The starting design is an 86-residue helical minibinder, modelled with its first and third helices resting against a 2Fe-2S ferredoxin-type domain-containing protein from Blastocystis. Every structure and binding outcome here comes from computation, and none has been measured.

Target: MQAFCRLLPSAARRGACFANQVRRFGVEFTFKPAEGEEVEVECDAKENLLEVAQSNDVEIKSSCGGGGSCGECIVVFPKDIFDKLPKPGETETELLKKMNAAPTARLACQVKTCECFGGKVIEVPLVE

Starting design: SLPLKHAYRMVFRYLGDDELADQIAELMRRFDRKAAGPDGERLMKAVRREFGKFNRAFIKARKAGDLALMRRLVIEFRARVRRLIQ

Folding the sequences together gives this model.
């Protein structure tokens, strides 16, 4: 029991010593659609990027509903973010190649958000 | 659901309004129960649309430091989601 628990008065309302361990303010970044205005979003780390976009009314095409099989949920990262992401699996790589996606593109449904997105712009290209 | 989880955290972090946060948490439990049923896909699409509108206005109000508008936006968002699951 550290001073941290003693400094959390709302713990008494919800029980348990760590009830008030609040996550830090999440990740703030921007979606840039091919058409229309940029959309600033705020989310937690490790959330599904397609779901974050959909939850913020950012249209990303996905006929498979986020299953990773259609190759339509393409987003383009700045290189510094792209290099930090876990490498895509073989299926995602094949789909991105088939779609002639940009070099730093990923399928949004296969990407989890991270702190490294902070202050960055993620592009949503047109998908045929 | 992710939209209601986000709304809850926004209230908790920016408004310090325990009662409103609890109301969002209760709404999330009710919504998740309904969304597990036959209307799940429809409800998820609807709440995502409502959250998108709410979130853009909330971020703008937060940057302006307008706590009253932030609270009003949460109350209105909660009301709209409650109607979706009536």
């Amino acid at each position: 029991m550290q001073a941290f628990c003693r400094l959390l008065p709302s713990a008494a309302r919800r029980g348990a010593c760590f009830a008030n361990q609040v996550r830090r303010f999440g990740v703030e970044f921007t979606f840039k659609p091919a058409e229309g205005e940029e959309v600033e979003v705020e989310c937690d780390a490790k959330e599904n990027l397609l779901e974050v976009a959909q939850s913020n009314d950012v249209e990303i095409k996905s006929s498979c509903g986020g299953g990773g099989s259609c190759g339509e949920c393409i987003v383009v990262f700045p290189k510094d973010i792209f290099d930090k992401l876990p490498k895509p699996g073989e299926t995602e790589t094949e789909l991105l190649k088939k779609m002639n996606a940009a070099p730093t593109a990923r399928l949004a449904c296969q990407v989890k958000t991270c702190e490294c997105f902070g202050g960055k712009v993620i592009e949503v290209p047109l998908v045929e | 659901s992710l939209p209601l989880k986000h709304a809850y955290r926004m209230v908790f972090r920016y408004l310090g309004d325990d009662e409103l946060a609890d109301q969002i948490a209760e709404l999330m439990r009710r919504f998740d129960r309904k969304a597990a049923g036959p209307d799940g896909e429809r409800l998820m699409k609807a709440v995502r649309r409502e959250f998108g509108k709410f979130n853009r206005a909330f971020i703008k109000a937060r940057k302006a430091g307008d706590l009253a508008l932030m609270r009003r936006l949460v109350i209105e968002f909660r009301a709209r989601v409650r109607r979706l699951i009536q």

The binding site is rich in acidic side chains. From binder helix 1, R9 and R13 form salt bridges with target D44, while H6 and Y14 hydrogen-bond to target E47 and E42, respectively. Binder R13 and Y14 also lean against the ring of target F25. From helix 3, R48 lies against target Q54 and S55, R62 pairs with target E28 and E42, and K63 pairs with target E40.

Each candidate makes a few replacements in the reference, the best binder so far, and is judged against it.

True or false: R9K/R13H/R48L/K63G costs the binder some of its binding.

Prediction: True, a great deal is lost. Binder R9, R13 and K63 all form salt bridges in the reference, and R48 meets a polar patch. Only position 9 keeps a full positive charge, so poorer pairing with the acidic site is a plausible cause. The candidate cannot be placed reliably, which leaves its contacts unknown.

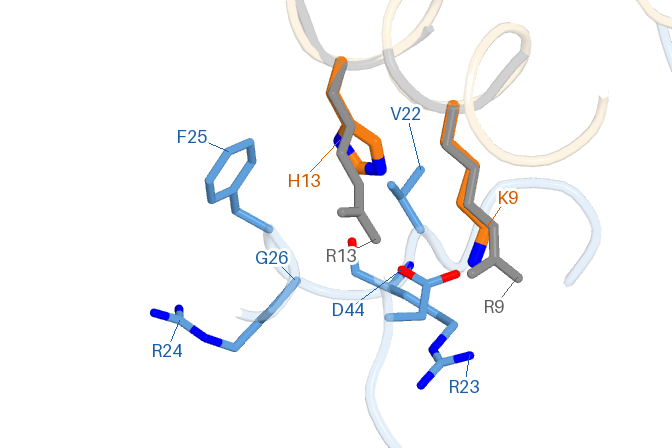
R13H and R9K laid onto the reference pose near target F25 and D44, with old side chains in gray, new ones in orange and target residues in blue. The close-ups each come from a single predicted structure, whose polar contacts are dashed; the text counts only contacts that most of the models share.

Is the L2I/R13F/Y14L/R56M candidate worse at binding than the reference?

Prediction: Yes, worse. Its position on the target is uncertain, but phenylalanine cannot reproduce binder R13's salt bridge to target D44, nor leucine Y14's hydrogen bond to target E42. Binder L2, against target E51, and the peripheral R56 change too, so the blame may be shared.

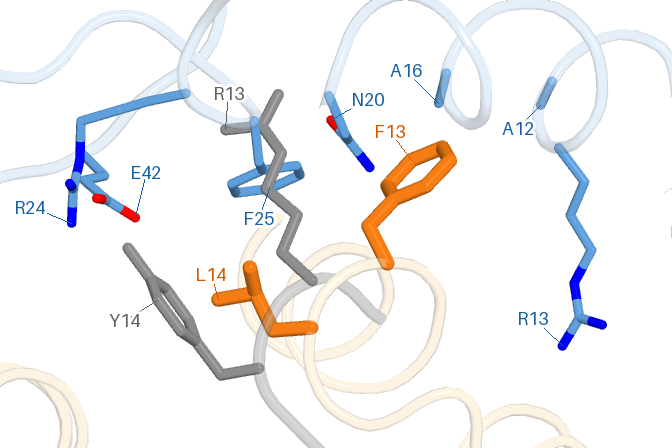
R13F and Y14L near target R24, F25 and E42.

In which direction does D18E/A25L push binding?

Prediction: Nowhere much, and the reference stays. Both positions sit on helix 2, largely outside the interface. Binder D18 only grazes target R14, and although the pose shifts, neither new side chain finds a lasting contact.

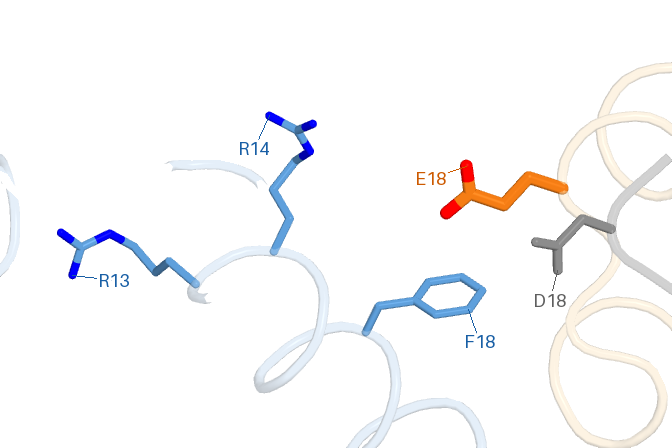
D18E near target R13, R14 and F18.

Does H6W/M10R favor binding or disfavor it?

Prediction: It favors binding strongly, and this becomes the reference. On helix 1, W6 keeps the histidine's hydrogen bond to target E47 while spreading its larger ring across target F25, C43, V52 and S55. Binder M10 has no stable partner, whereas R10 lies against target F25 and forms a salt bridge with target E42.

The pose adjusts, bringing binder L2 to target V52 and binder R9 to target F25, at the cost of binder R13's bridge to target D44. Both new residues combine nonpolar surface with a polar group, which probably suits a hydrophobic patch ringed by acids. Their separate shares of the gain are unknown.

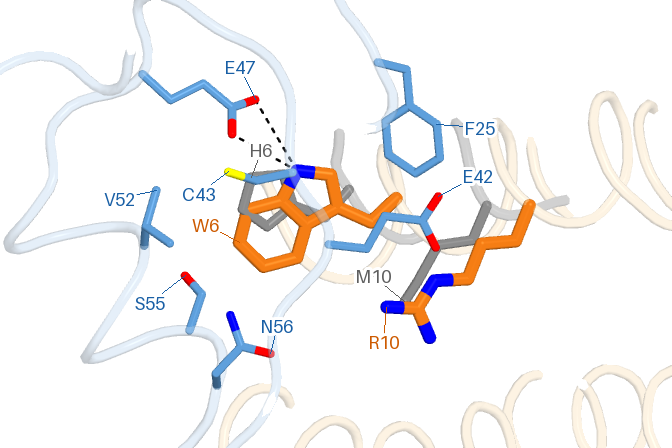
H6W and M10R among target F25, E42, C43, E47 and V52.

True or false: F12L/R48H weakens the binder's hold.

Prediction: False; it gains binding, and both replacements carry forward. Binder F12 only brushes target R13 and V22, while L12 settles against target F18. On helix 3, H48 stays against target Q54 and S55 and adds a hydrogen bond to that glutamine's backbone. Elsewhere, binder L2 reaches target E47 and binder R13 leaves target F25. The new hydrophobic contact, the hydrogen bond or both could explain the gain.

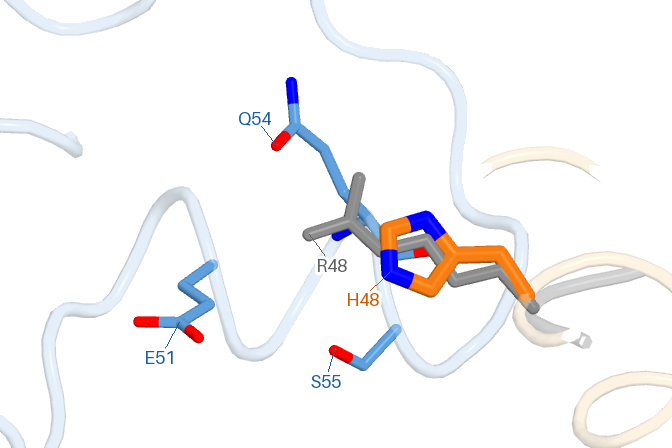
R48H beside target E51, Q54 and S55.

Does P3Q/W6K/N55H/R62K bind less well than the reference?

Prediction: Yes, far less well, with no dependable placement. Lysine lacks the broad ring that W6 lays over target C43, V52 and S55, a likely handicap. But the other replacements also put contacts at risk: binder P3 against target S55, N55's hydrogen bonds to target N56 and the E40 backbone, and R62's bridges to target E28 and E42.

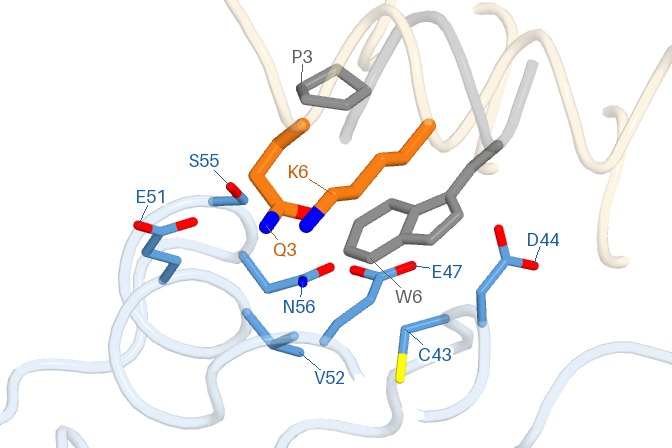
W6K and P3Q near target C43, E47, V52 and S55.

Which way does L2M/R9K/L12E/H48R move binding?

Prediction: Sharply downward. Binder K9 preserves the salt bridge to target D44, but M2 only skims the target helix that L2 fits against. Binder E12 trades the contact with target F18 for a salt bridge to target R13, and R48 holds target Q54 but loses S55.

In the shifted pose, binder R13 regains target D44 and Y14 meets target V22, while K5 loses its bridge to target D44 and W6 its hydrogen bond to target E47. New salt bridges apparently cannot make up for the disturbed fit.

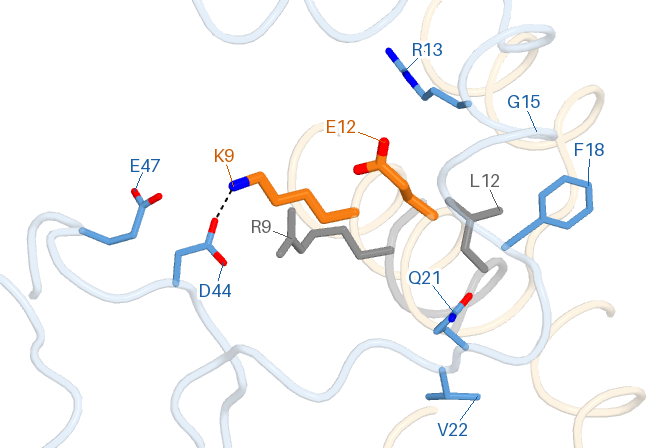
R9K and L12E near target R13, F18 and D44.

Does E41K/M44A/F51Y/G52A help binding or hinder it?

Prediction: It helps, and all four helix 3 replacements join the reference. The local contacts do not explain why. Binder positions 41 and 44 have no steady partner before or after, Y51 rests on target N56 as F51 does, and A52 only grazes target N56 and D57. The effect may be indirect, since alanine favors a helix more than glycine does. Over on helix 1, R13 returns to target F25 and hydrogen-bonds to its backbone, while R9 sits less snugly against target D44.

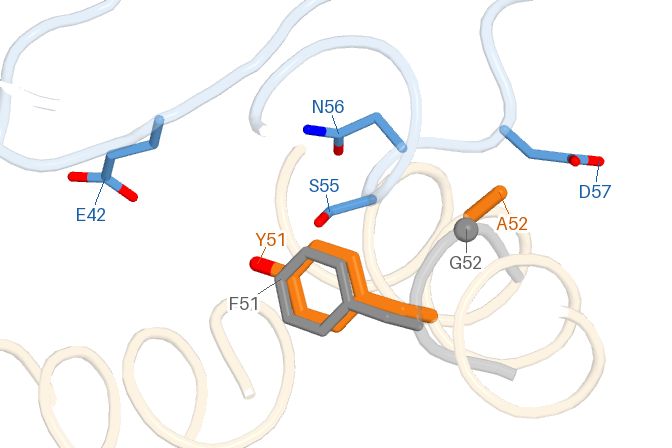
F51Y and G52A near target S55, N56 and D57.

True or false: W6Q/A7F/H48R/A52G gives up some binding.

Prediction: True, and the loss is large. No trustworthy pose emerges. Glutamine can donate a hydrogen bond but probably cannot cover target F25, C43 and V52 as W6 does. The candidate also adds bulk at binder position 7, which has no steady target contact, and undoes two adopted replacements on helix 3.

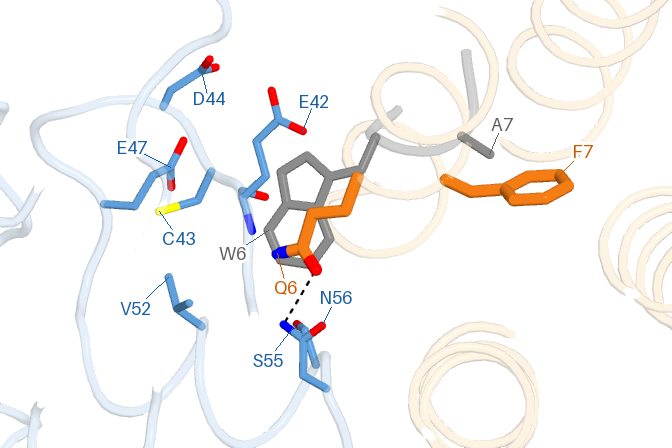
W6Q and A7F near target C43, E47 and V52.

Is L2K/W6Q a poorer binder than the reference?

Prediction: Yes, much poorer. Binder L2 and W6 sit one helical turn apart, and both press against target E47 and V52. A lysine might look attractive beside target E47 and E51, but the pair of replacements strips away nonpolar surface that this patch seems to need. The candidate finds no convincing position.

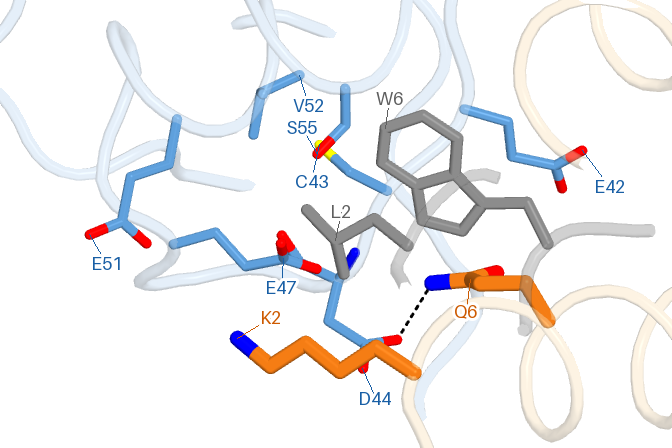
W6Q and L2K near target E47, E51 and V52.

In which direction does I59R/K63H send binding?

Prediction: Steeply downward, leaving the pose unresolved. In the reference, both helix 3 residues hold target E40 on a strand, I59 by close contact and K63 by a salt bridge. Histidine is mostly uncharged at neutral pH, and an arginine one turn earlier appears to be no substitute for that arrangement.

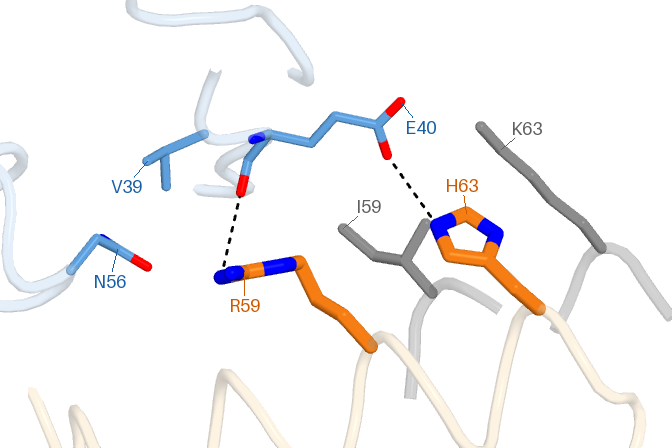
I59R and K63H near target V39, E40 and N56.

Does R10G/Y14E/K45R/Y51N work for binding or against it?

Prediction: Heavily against it. Binder R10 and Y14 both engage target E42. Glycine removes one partner, and glutamate turns the other into a like charge that may repel it. Binder Y51 also gives up the ring that meets target N56, while K45 has no steady contact to lose. Without a reliable pose, these remain inferences.

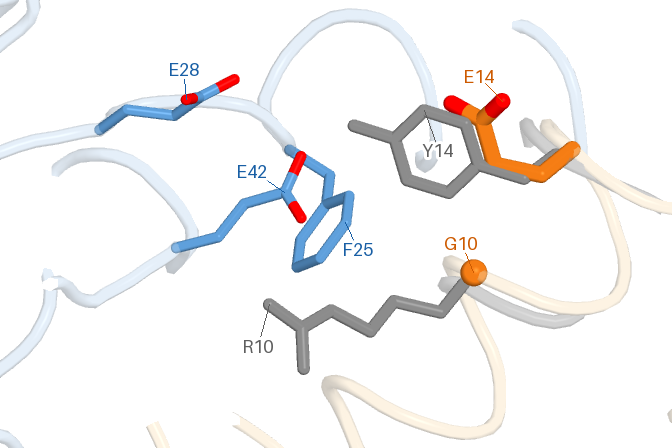
Y14E and R10G laid onto the reference pose beside target F25, E28 and E42.

True or false: R9V/R10Y loosens the binder's grip.

Prediction: True, severely, and no clear binding mode remains. The two binder arginines both touch target F25, with R9 pairing to target D44 and R10 to target E42. Valine and tyrosine offer nonpolar surface without charge, suggesting that surface alone is not enough here.

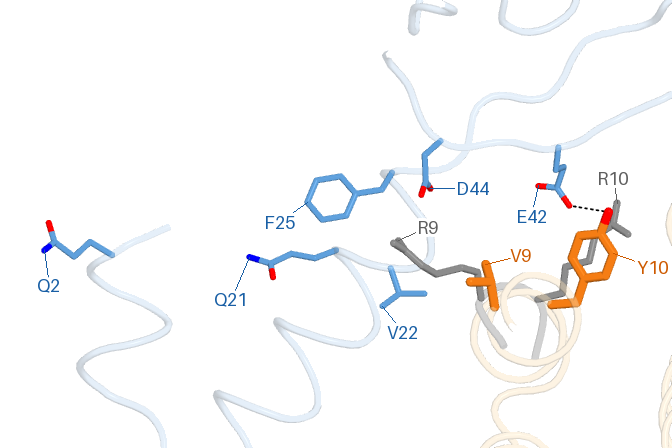
R9V and R10Y near target F25, E42 and D44.

Does W6M/R10K fall short of the reference in binding?

Prediction: Yes, far short. Binder M6 makes only glancing contacts where W6 fits closely, and K10 holds neither target F25 nor E42. As the pose moves, binder Y51 gains target S55, but R9 loses target F25, R13 loses its bond to that residue's backbone, and Y14 loosens from target E42. Keeping one residue hydrophobic and the other positive seems insufficient, perhaps because the flat groups of tryptophan and arginine matter.

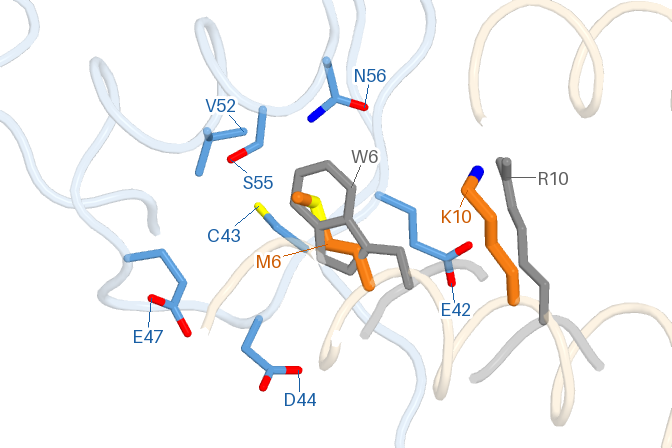
W6M and R10K near target E42, C43, S55 and N56.

Where does K5I/R62W take binding?

Prediction: A long way down. In the reference, K5 on helix 1 bridges to target D44 and E47, and R62 on helix 3 to target E28 and E42. Neither replacement can form a salt bridge, which probably explains why the candidate has no well-defined seat on the target.

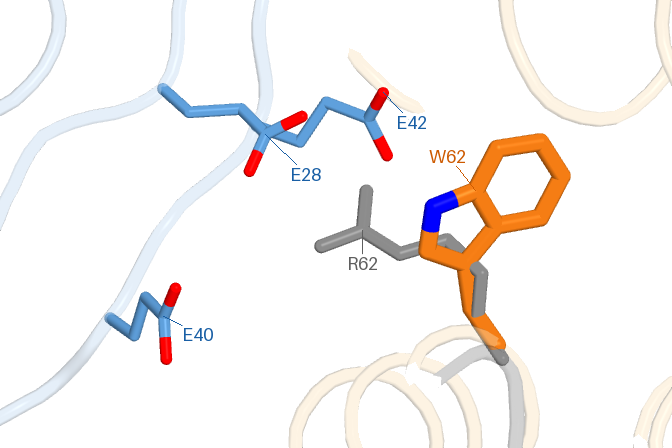
R62W laid onto the reference pose near target E28, E40 and E42.

Is W6Q/Y51K favorable or unfavorable for binding?

Prediction: Very unfavorable, with an uncertain pose. The binder loses two aromatic rings, one over the target's C43 and V52 patch and one against target N56. The result fits the earlier W6Q candidates, although none tests that replacement alone.

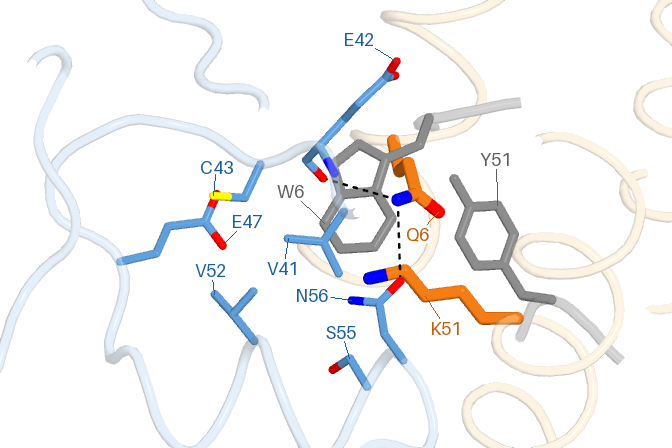
W6Q and Y51K near target C43, V52, S55 and N56.

True or false: P3L/W6D sacrifices binding.

Prediction: True, much of it, and the complex cannot be modelled with confidence. Aspartate swaps W6's ring for a short, negative side chain near target E47, so lost surface and repulsion are both plausible. Replacing binder P3, which touches target S55, may contribute.

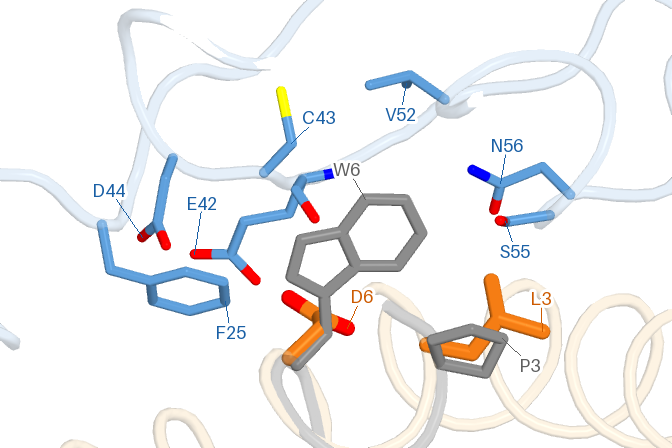
W6D and P3L laid onto the reference pose near target F25, D44, V52 and S55.

Is Y8F/R9L weaker at binding than the reference?

Prediction: Yes, far weaker. The pose shifts, and neither new helix 1 residue stays in touch with the target. Binder Y8 only brushes target Q21, whereas R9 lies against target Q21 and F25 and bridges to target D44. Losing the arginine is therefore the likelier cause.

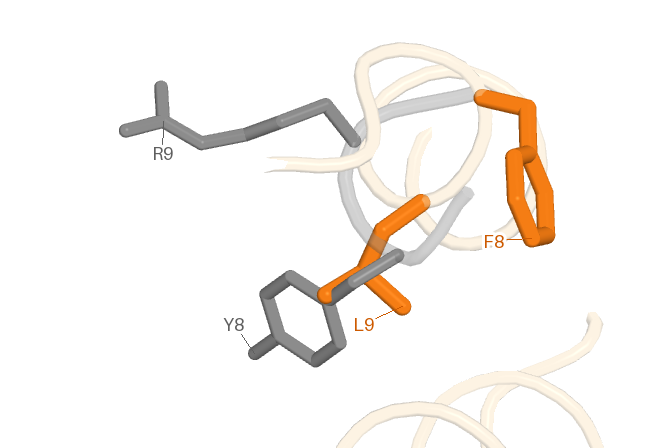
R9L and Y8F with the old binder laid onto the new pose, where no target residue is close enough to be drawn.

The best design overall carries H6W/M10R/F12L/E41K/M44A/R48H/F51Y/G52A. It is predicted to bind far better than the start, with a confidently modelled interface.

Final design: SLPLKWAYRRVLRYLGDDELADQIAELMRRFDRKAAGPDGKRLAKAVHREYAKFNRAFIKARKAGDLALMRRLVIEFRARVRRLIQ

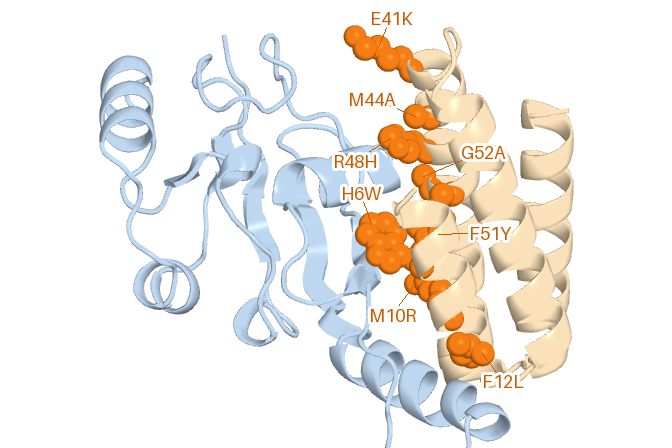
The final complex, with the target in pale blue, the binder in pale orange and side chains that differ from the start as orange spheres.

For this target, the predictions favor a binder that covers the nonpolar patch at target F25, C43 and V52 while pairing with the acids around it. On helix 1, that means tryptophan at 6 and arginines at 9 and 10, supported by leucines at 2 and 12, a positive K5, R13 at target F25 and Y14 at target E42. On helix 3, they favor H48 at the backbone of target Q54, an aromatic ring at 51 against target N56, and I59 with the positive R62 and K63 along the target's acidic strands.

Because the replacements come in groups, these preferences are inferred. The predictions argue against trading the ring at 6 for a smaller or more flexible side chain, removing positive charges that face the target's acids, or placing negative ones beside them. Even conservative swaps at 6 and 10 deserve caution, since this surface appears to want the shape of a side chain as well as its chemistry.